The target is a disease resistance N-terminal domain-containing protein from fabids.

Target sequence: MAELASTIAANILAKIGSLAYSEFDSVFGIKNELRKLRITMSIIKDVLLDAEEKQASDRRLSGWLRQLKDVFYDAEDVLCEVEYEALRKYAGCQRPCIALSTESQNQEH

Starting binder: MSEIKKLLHKVRIIFYQALIIFLENDEEIAKIIAKDDEEAIEILDELLDRFKEAIDELEDSDDLDEEEIKVLRKARRLYRRVRRRRRRRR

The two are predicted to dock like this:
Amino acid sequence: MAELASTIAANILAKIGSLAYSEFDSVFGIKNELRKLRITMSIIKDVLLDAEEKQASDRRLSGWLRQLKDVFYDAEDVLCEVEYEALRKYAGCQRPCIALSTESQNQEH
Amino acid sequence: MSEIKKLLHKVRIIFYQALIIFLENDEEIAKIIAKDDEEAIEILDELLDRFKEAIDELEDSDDLDEEEIKVLRKARRLYRRVRRRRRRRR
């Protein structure tokens, strides 16, 4: 099921915001990068929202929107990777498997 | 953290490529202009205005590296090409 491009863009902005409100921006020194991303995505989201509204009434833009959605899925995937890496490195012990291994066994190589 | 910064830079480049994908689609743009459908052309004009604003603001950003400058310059060249095609229609 295909998401609207505007929905994907909103998810991206929300994730950028979550990273910016966390300890991650000071711990990893990424405040400027997150600010640039937020500004960039806000600008592009305005274009996507307008194009999506016009596509709903006029199908001539559908090919471009399809390609744009694919690009934004790629960006969302990379941001998910950022969030995962940041959470793992910052939290350290959020996963129960550390407490699970009370004997210090390495069962997964 | 070099890895996290590299990933965030990759995301910015992907966003810039979104501008290029729209503008590179010469055949679709030419079809819209050639149909001489006033509503479709007005939609195209509005989108072009928004793309110009986006490119202008992004180029004014501080701390652009060579890769970012190159991609944004390509986007602006493509924008100008589409604008020239738009202005030359009958």
């Amino acid at each position: 099921m295909a998401e609207l491009a505007s929905t994907i863009a909103a998810n991206i902005l929300a994730k950028i915001g979550s990273l910016a409100y966390s300890e991650f921006d000071s711990v990893f020194g990424i405040k400027n990068e997150l600010r640039k991303l937020r500004i960039t995505m806000s600008i592009i989201k305005d274009v996507l929202l307008d194009a999506e509204e016009k596509q709903a009434s006029d199908r001539r833009l559908s090919g471009w929107l399809r390609q744009l959605k694919d690009v934004f899925y790629d960006a969302e995937d990379v941001l998910c990777e950022v969030e995962y890496e940041a959470l793992r490195k910052y939290a350290g012990c959020q996963r129960p498997c550390i407490a699970l291994s009370t004997e210090s066994q390495n069962q997964e190589h | 953290m070099s890895e996290i910064k590299k990933l965030l830079h990759k995301v910015r480049i992907i966003f810039y490529q979104a501008l290029i994908i729209f503008l590179e689609n010469d055949e679709e743009i030419a079809k819209i202009i050639a149909k001489d459908d006033e509503e479709a052309i007005e939609i195209l004009d509005e989108l072009l205005d928004r793309f110009k604003e986006a490119i202008d603001e992004l180029e004014d950003s501080d701390d652009l590296d060579e890769e970012e400058i190159k991609v944004l310059r390509k986007a602006r060249r493509l924008y100008r090409r589409v604008r020239r095609r738009r202005r030359r229609r009958r």

All structures and binding effects described here are computed estimates that experiments would have to confirm.

Trial 1 makes the change E46->H in the binder's second helix, where the glutamate forms a salt bridge with the target's K54 but also lies near its like-charged D50. Predicted binding stays about the same, so the starting design remains the incumbent. The histidine finds no steady partner, and the pose shifts. Losing an attraction and a repulsion together may roughly cancel out.

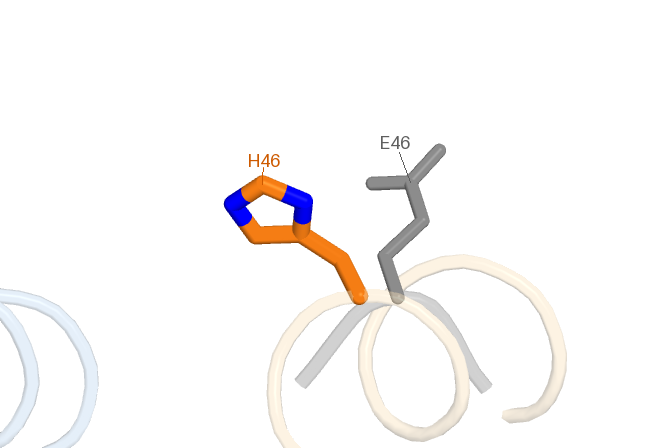
The E46->H site, with the old side chain in gray and the new one in orange; target residues, blue in these close-ups, are too distant to appear here. Only one of the repeated predictions is pictured each time, with dashes for its possible hydrogen bonds; the description keeps to bonds found in a majority of the models.

Trial 2 tries E28->M in the binder's first helix, replacing a glutamate that rests against the target's W64. This is expected to leave affinity much as it is, and the change is set aside. Methionine keeps the W64 contact and reaches the target's R60, but the binder's K5 loses a hydrogen bond to the target's G29 backbone, perhaps offsetting any gain.

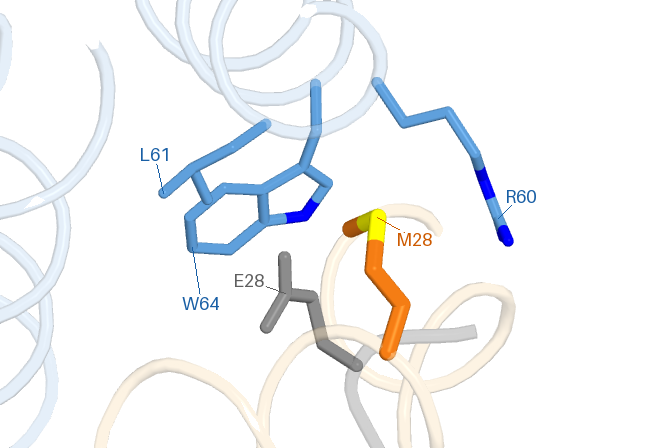
E28->M with the target's R60, L61 and W64.

Trial 3 combines K5->F, A18->L and E28->D, all in the binder's first helix. K5 hydrogen-bonds to the target's G29 backbone and lies against its I30 and E33, while A18 touches the target's F72 and E28 its W64. The combination is predicted to diminish binding and is dropped. Phenylalanine stays in place without the hydrogen bond, leucine meets the target's I44, L68, V71 and F72, and the shorter aspartate lets go of W64. The bulkier leucine might nudge the helix away, since the binder's I21 loses contacts, but no single change can be blamed.

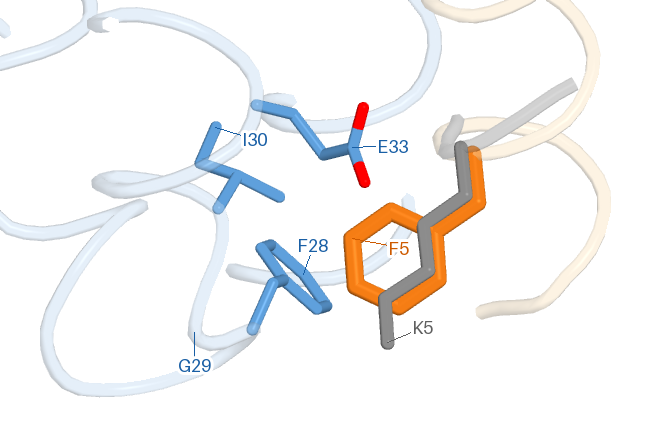
K5->F with the target's F28, G29, I30 and E33.

In trial 4, N25->H replaces another first-helix neighbor of the target's W64. The prediction shows no real difference in binding, and the incumbent stands. Histidine leans on the same tryptophan, apparently doing much the same job as asparagine.

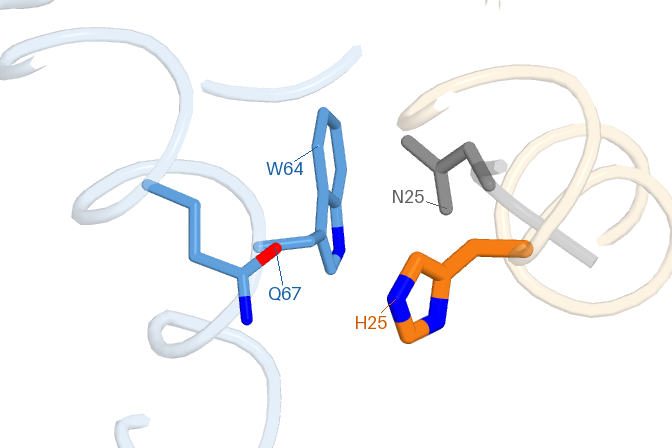
N25->H beside the target's W64 and Q67.

Trial 5 brings together F15->H, F22->K and D62->E. On the binder's first helix, F15 nestles among the target's I12, L37, T40, M41, I44 and A75, and F22 touches its W64. The binder's D62, in a loop, only grazes the target's K36. These changes are expected to reduce affinity and are not kept. The pose shifts, with histidine leaving I12, L37 and T40 and picking up the target's V71 and F72. Lysine stays by W64, and glutamate has no lasting contact. Putting polar groups on a greasy surface is a plausible cost, though the changes are not tested separately.

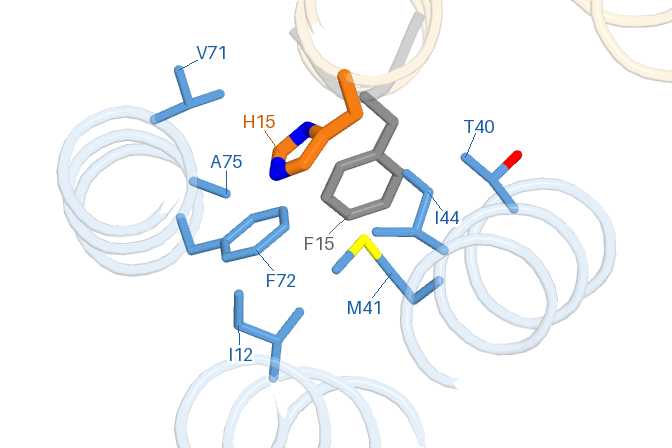
F15->H among the target's I12, T40, M41, I44, V71, F72 and A75.

Trial 6 makes E53->F on the binder's second helix, where the glutamate has no steady contact with the target. The change is predicted to boost binding, and this design becomes the incumbent. The new ring lies against the target's I39, and the binder's F22 now reaches the target's I44, V47 and L48, although the binder's K5 loses its hydrogen bond. Covering an exposed hydrophobic side chain with another likely explains the gain.

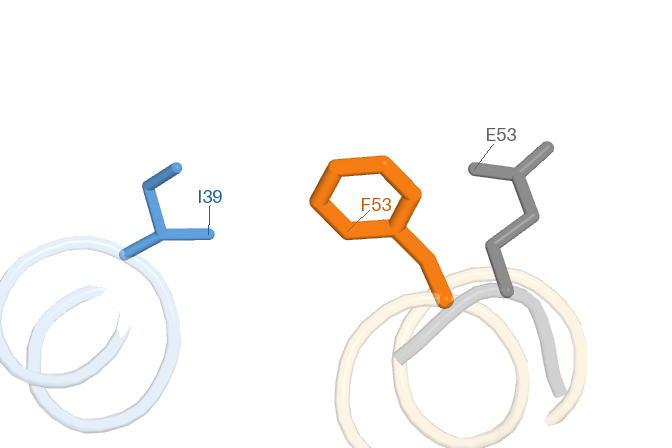
E53->F next to the target's I39.

Trial 7 tests K5->H on the binder's first helix, where the lysine now touches only the target's I30. Expected affinity holds steady, and the lysine stays. Histidine merely brushes the target's F28, G29 and I30, suggesting that this position contributes little in the current pose.

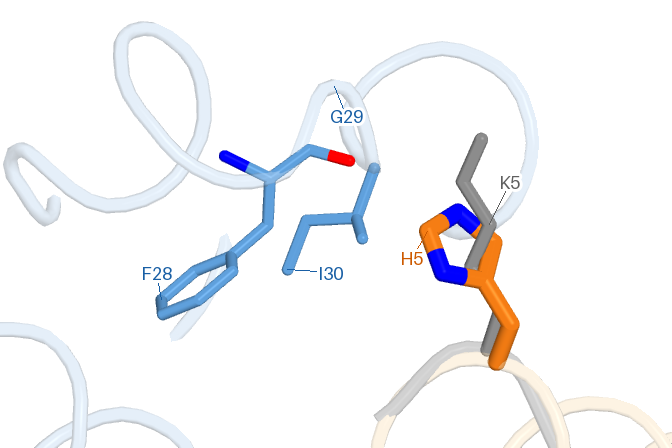
K5->H near the target's F28, G29 and I30.

Trial 8 swaps a second-helix leucine that sits against the target's V47, with L47->M. Binding is predicted to be essentially unchanged, so the incumbent carries on. Methionine meets the same valine, and either flexible or branched hydrophobic packing seems to serve here.

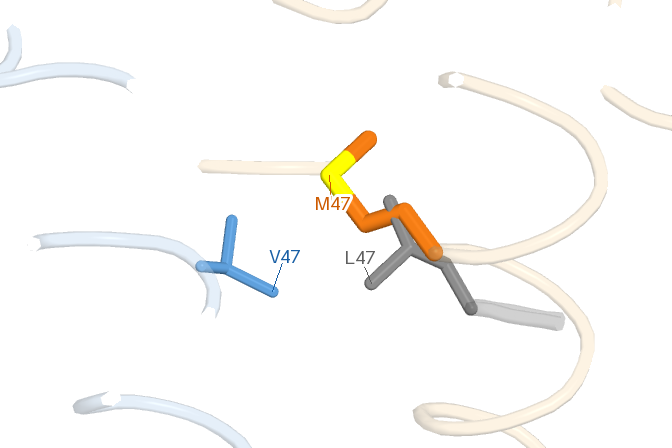
L47->M with the target's V47.

Trial 9 makes F22->Y. In the incumbent, this first-helix phenylalanine is surrounded by the target's I44, V47, L48, W64 and L68. The change is expected to reduce affinity sharply and is discarded. Of those neighbors, tyrosine retains only V47. Its added hydroxyl needs both room and a hydrogen-bonding partner, and this hydrophobic pocket probably offers neither.

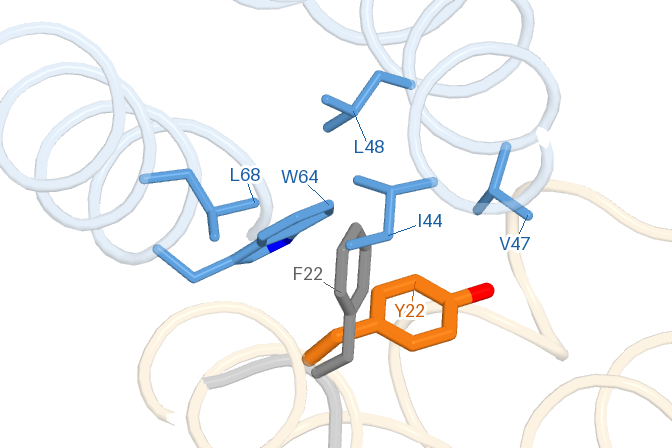
F22->Y with the target's I44, V47, L48, W64 and L68.

Trial 10 introduces A54->H in the binder's second helix, where the alanine just skims the target's T40. Predicted binding diminishes, and alanine is retained. Histidine does contact the target's K36 and hydrogen-bond to T40, but the binder's E57 loses a salt bridge with the target's R35. A bulky ring may disturb the close approach of the helices by more than its new bond repays.

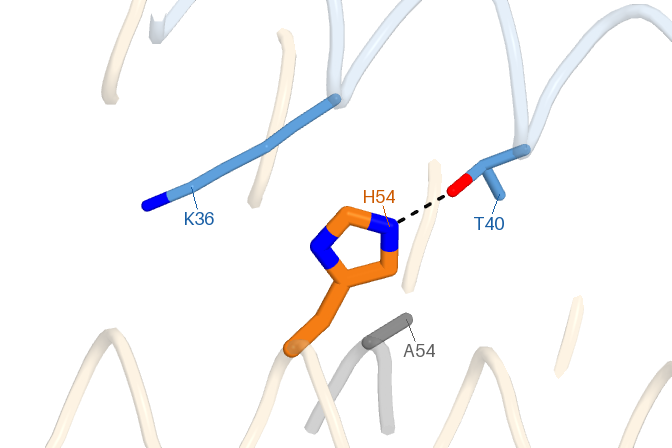
A54->H beside the target's K36 and T40.

Trial 11 alters the binder's first helix with L8->M, A18->Y and L19->Q. L8 contacts the target's I30, L34 and V82, A18 lies at the fringe of its I44, L68, V71 and F72, and L19 rests on its I44. Together the changes are predicted to diminish binding greatly, and none is carried forward. The complex cannot be modelled with confidence, so there are no reliable new contacts to read. Crowding by tyrosine and the loss of a hydrophobic leucine to glutamine are possible causes.

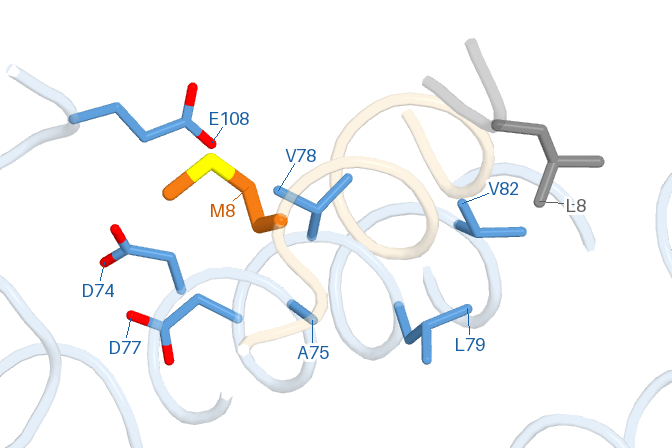
L8->M, with target residues including A75, V78, L79 and V82.

Trial 12 returns to the binder's F22, among the target's I44, V47, L48, W64 and L68, with F22->L. This is expected to enhance affinity, giving a new incumbent. Leucine keeps I44, W64 and L68, while the binder's F15 gains the target's I12 and the binder's F51 gains the target's V47. A smaller, fully nonpolar side chain may let its neighbors settle more closely, which would also fit the poor showing of tyrosine.

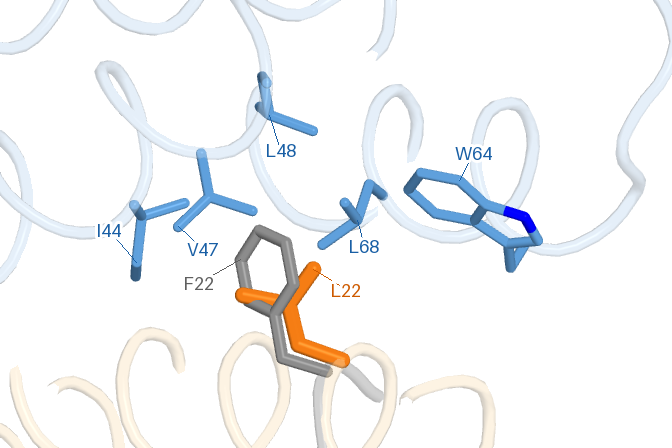
F22->L with the target's I44, V47, L48, W64 and L68.

Trial 13 makes F53->D on the binder's second helix, where the ring now lies against the target's I43. A large drop in binding is predicted, so phenylalanine stays. Aspartate holds no steady contact, and the binder's R12 loses its salt bridge to the target's E33. Like the original glutamate, this acid seems unable to cover the target's isoleucines.

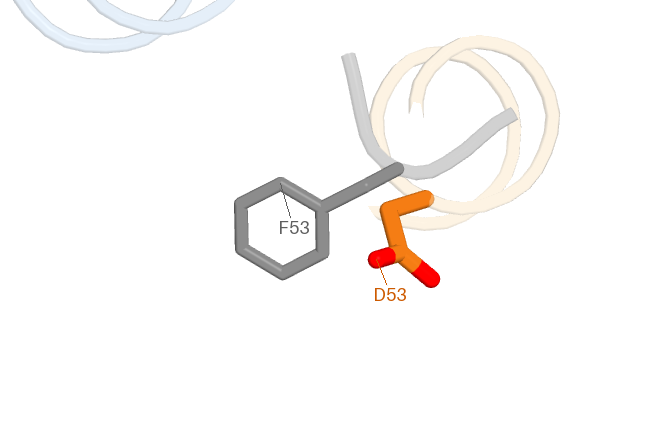
The F53->D site, with no target residue near enough to draw.

In trial 14, L58->E replaces a second-helix leucine that sits on the target's T40. Affinity is expected to fall steeply, and the incumbent is unchanged. Glutamate finds no stable partner, and the binder's L47 and F51 both lose the target's V47. The leucine probably helps seat the whole helix, a role ill suited to a charged group that prefers water.

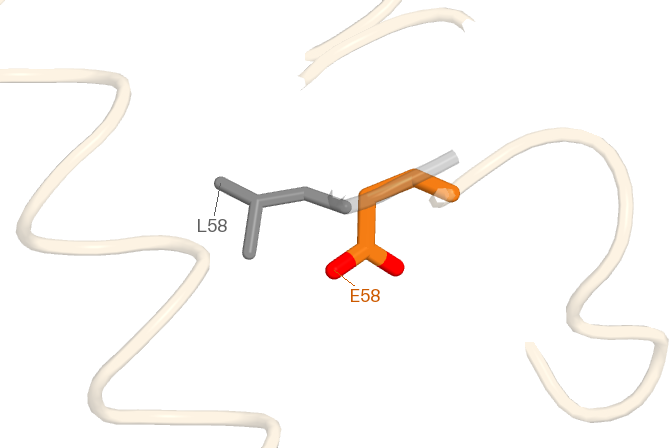
The L58->E site, with no target residue within drawing distance.

Trial 15 combines V11->W, R50->N and L58->N. V11, on the binder's first helix, fits against the target's L37, V78 and L79. On the second helix, R50 lightly touches the target's I43 and D46, and L58 contacts its T40. The set is predicted to diminish binding severely and is abandoned. Tryptophan keeps the valine's partners, N50 only grazes I43, and N58 loses T40. That loss echoes the previous trial, though the much larger tryptophan could also be responsible.

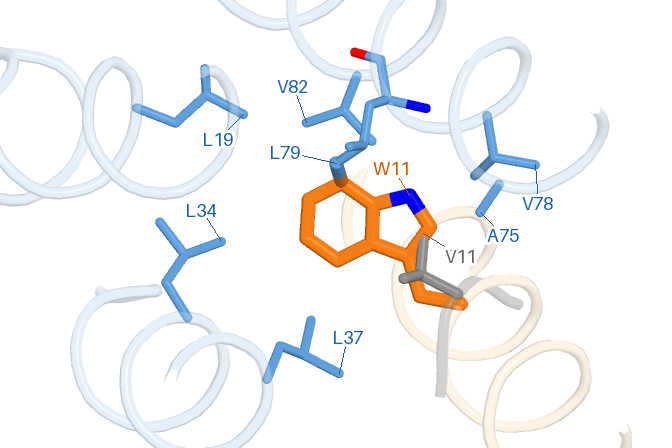
V11->W among the target's L19, L34, L37, A75, V78, L79 and V82.

Trial 16 makes E3->R, K31->R and E57->Q. On the binder's first helix, E3 lies against the target's E85 and K31 has no steady contact, while on the second, E57 touches the target's K36 and I39. The combination is expected to enhance affinity and takes over as the incumbent. R3 forms a salt bridge with E85, R31 remains unengaged, and Q57 keeps I39 but leaves K36. Turning a pair of neighboring acids into an opposite-charge pair is an appealing explanation, although its share of the gain is not isolated.

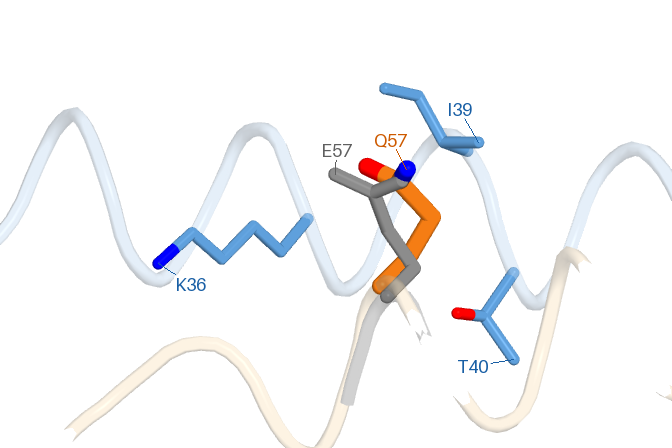
E57->Q with the target's K36, I39 and T40.

Trial 17 tries V11->L, at the first-helix valine that meets the target's L37, V78 and L79. Predicted binding is about level, and valine is kept. Leucine adds the target's A75, but the binder's L8 loses the target's V82 and the binder's F15 loses the target's I12. The extra bulk seems to trade contacts without improving the fit.

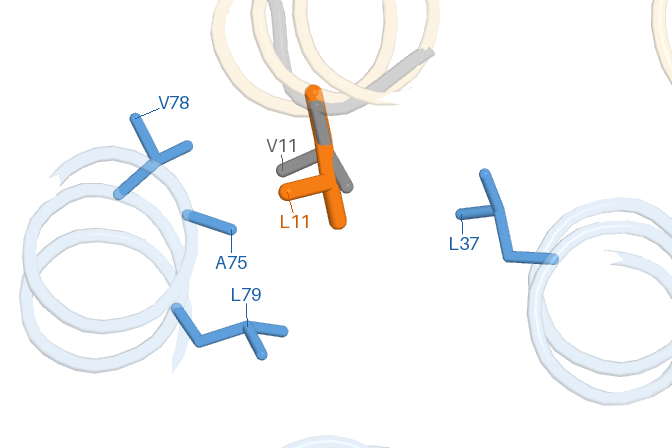
V11->L with the target's L37, A75, V78 and L79.

The best design overall comes from trial 16 and carries E3->R, F22->L, K31->R, E53->F and E57->Q. Its interface is modelled with confidence, and it is predicted to bind far more strongly than the starting design.

Final binder: MSRIKKLLHKVRIIFYQALIILLENDEEIARIIAKDDEEAIEILDELLDRFKFAIDQLEDSDDLDEEEIKVLRKARRLYRRVRRRRRRRR

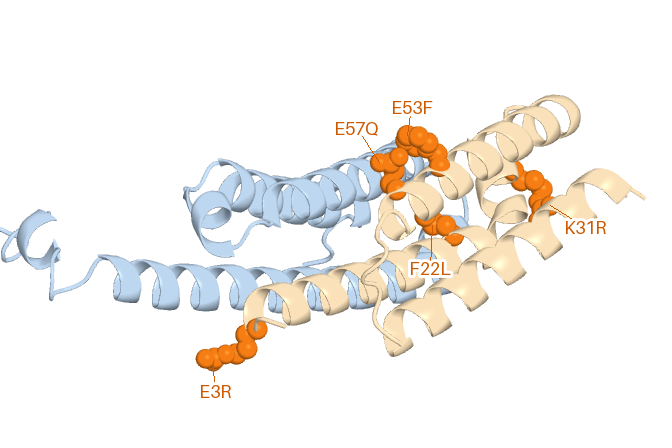
The final complex, with the target in pale blue, the binder in pale orange and the changed side chains as orange spheres.

For this target, the predictions favor two helices presenting a well-fitted hydrophobic face. On the binder's first helix, I4, L7, L8, V11, I14, F15 and L19 cover a surface that includes the target's I30, L37, M41, I44, V71, V78 and V82. Binder position 22, by the target's I44, does best with a compact nonpolar side chain, with leucine ahead of phenylalanine and tyrosine far behind. The second helix benefits from phenylalanine at 53 against the target's I39 or I43, a small alanine at 54, leucine at 58 on the target's T40, and a hydrophobic residue at 47 against the target's V47.

Around that core, the final model pairs opposite charges: the binder's R3, R12, R50 and D60 with the target's E85, E33, D46 and K36, respectively. Binder positions 5, 25, 28 and 46 each tolerate the single substitution tried there. The predictions argue against acids at binder positions 53 and 58, a hydroxyl-bearing ring at 22 and histidine's bulk at 54. More tentatively, since the evidence comes from combined changes, they also disfavor large residues at 18 and polar ones at 15 and 19.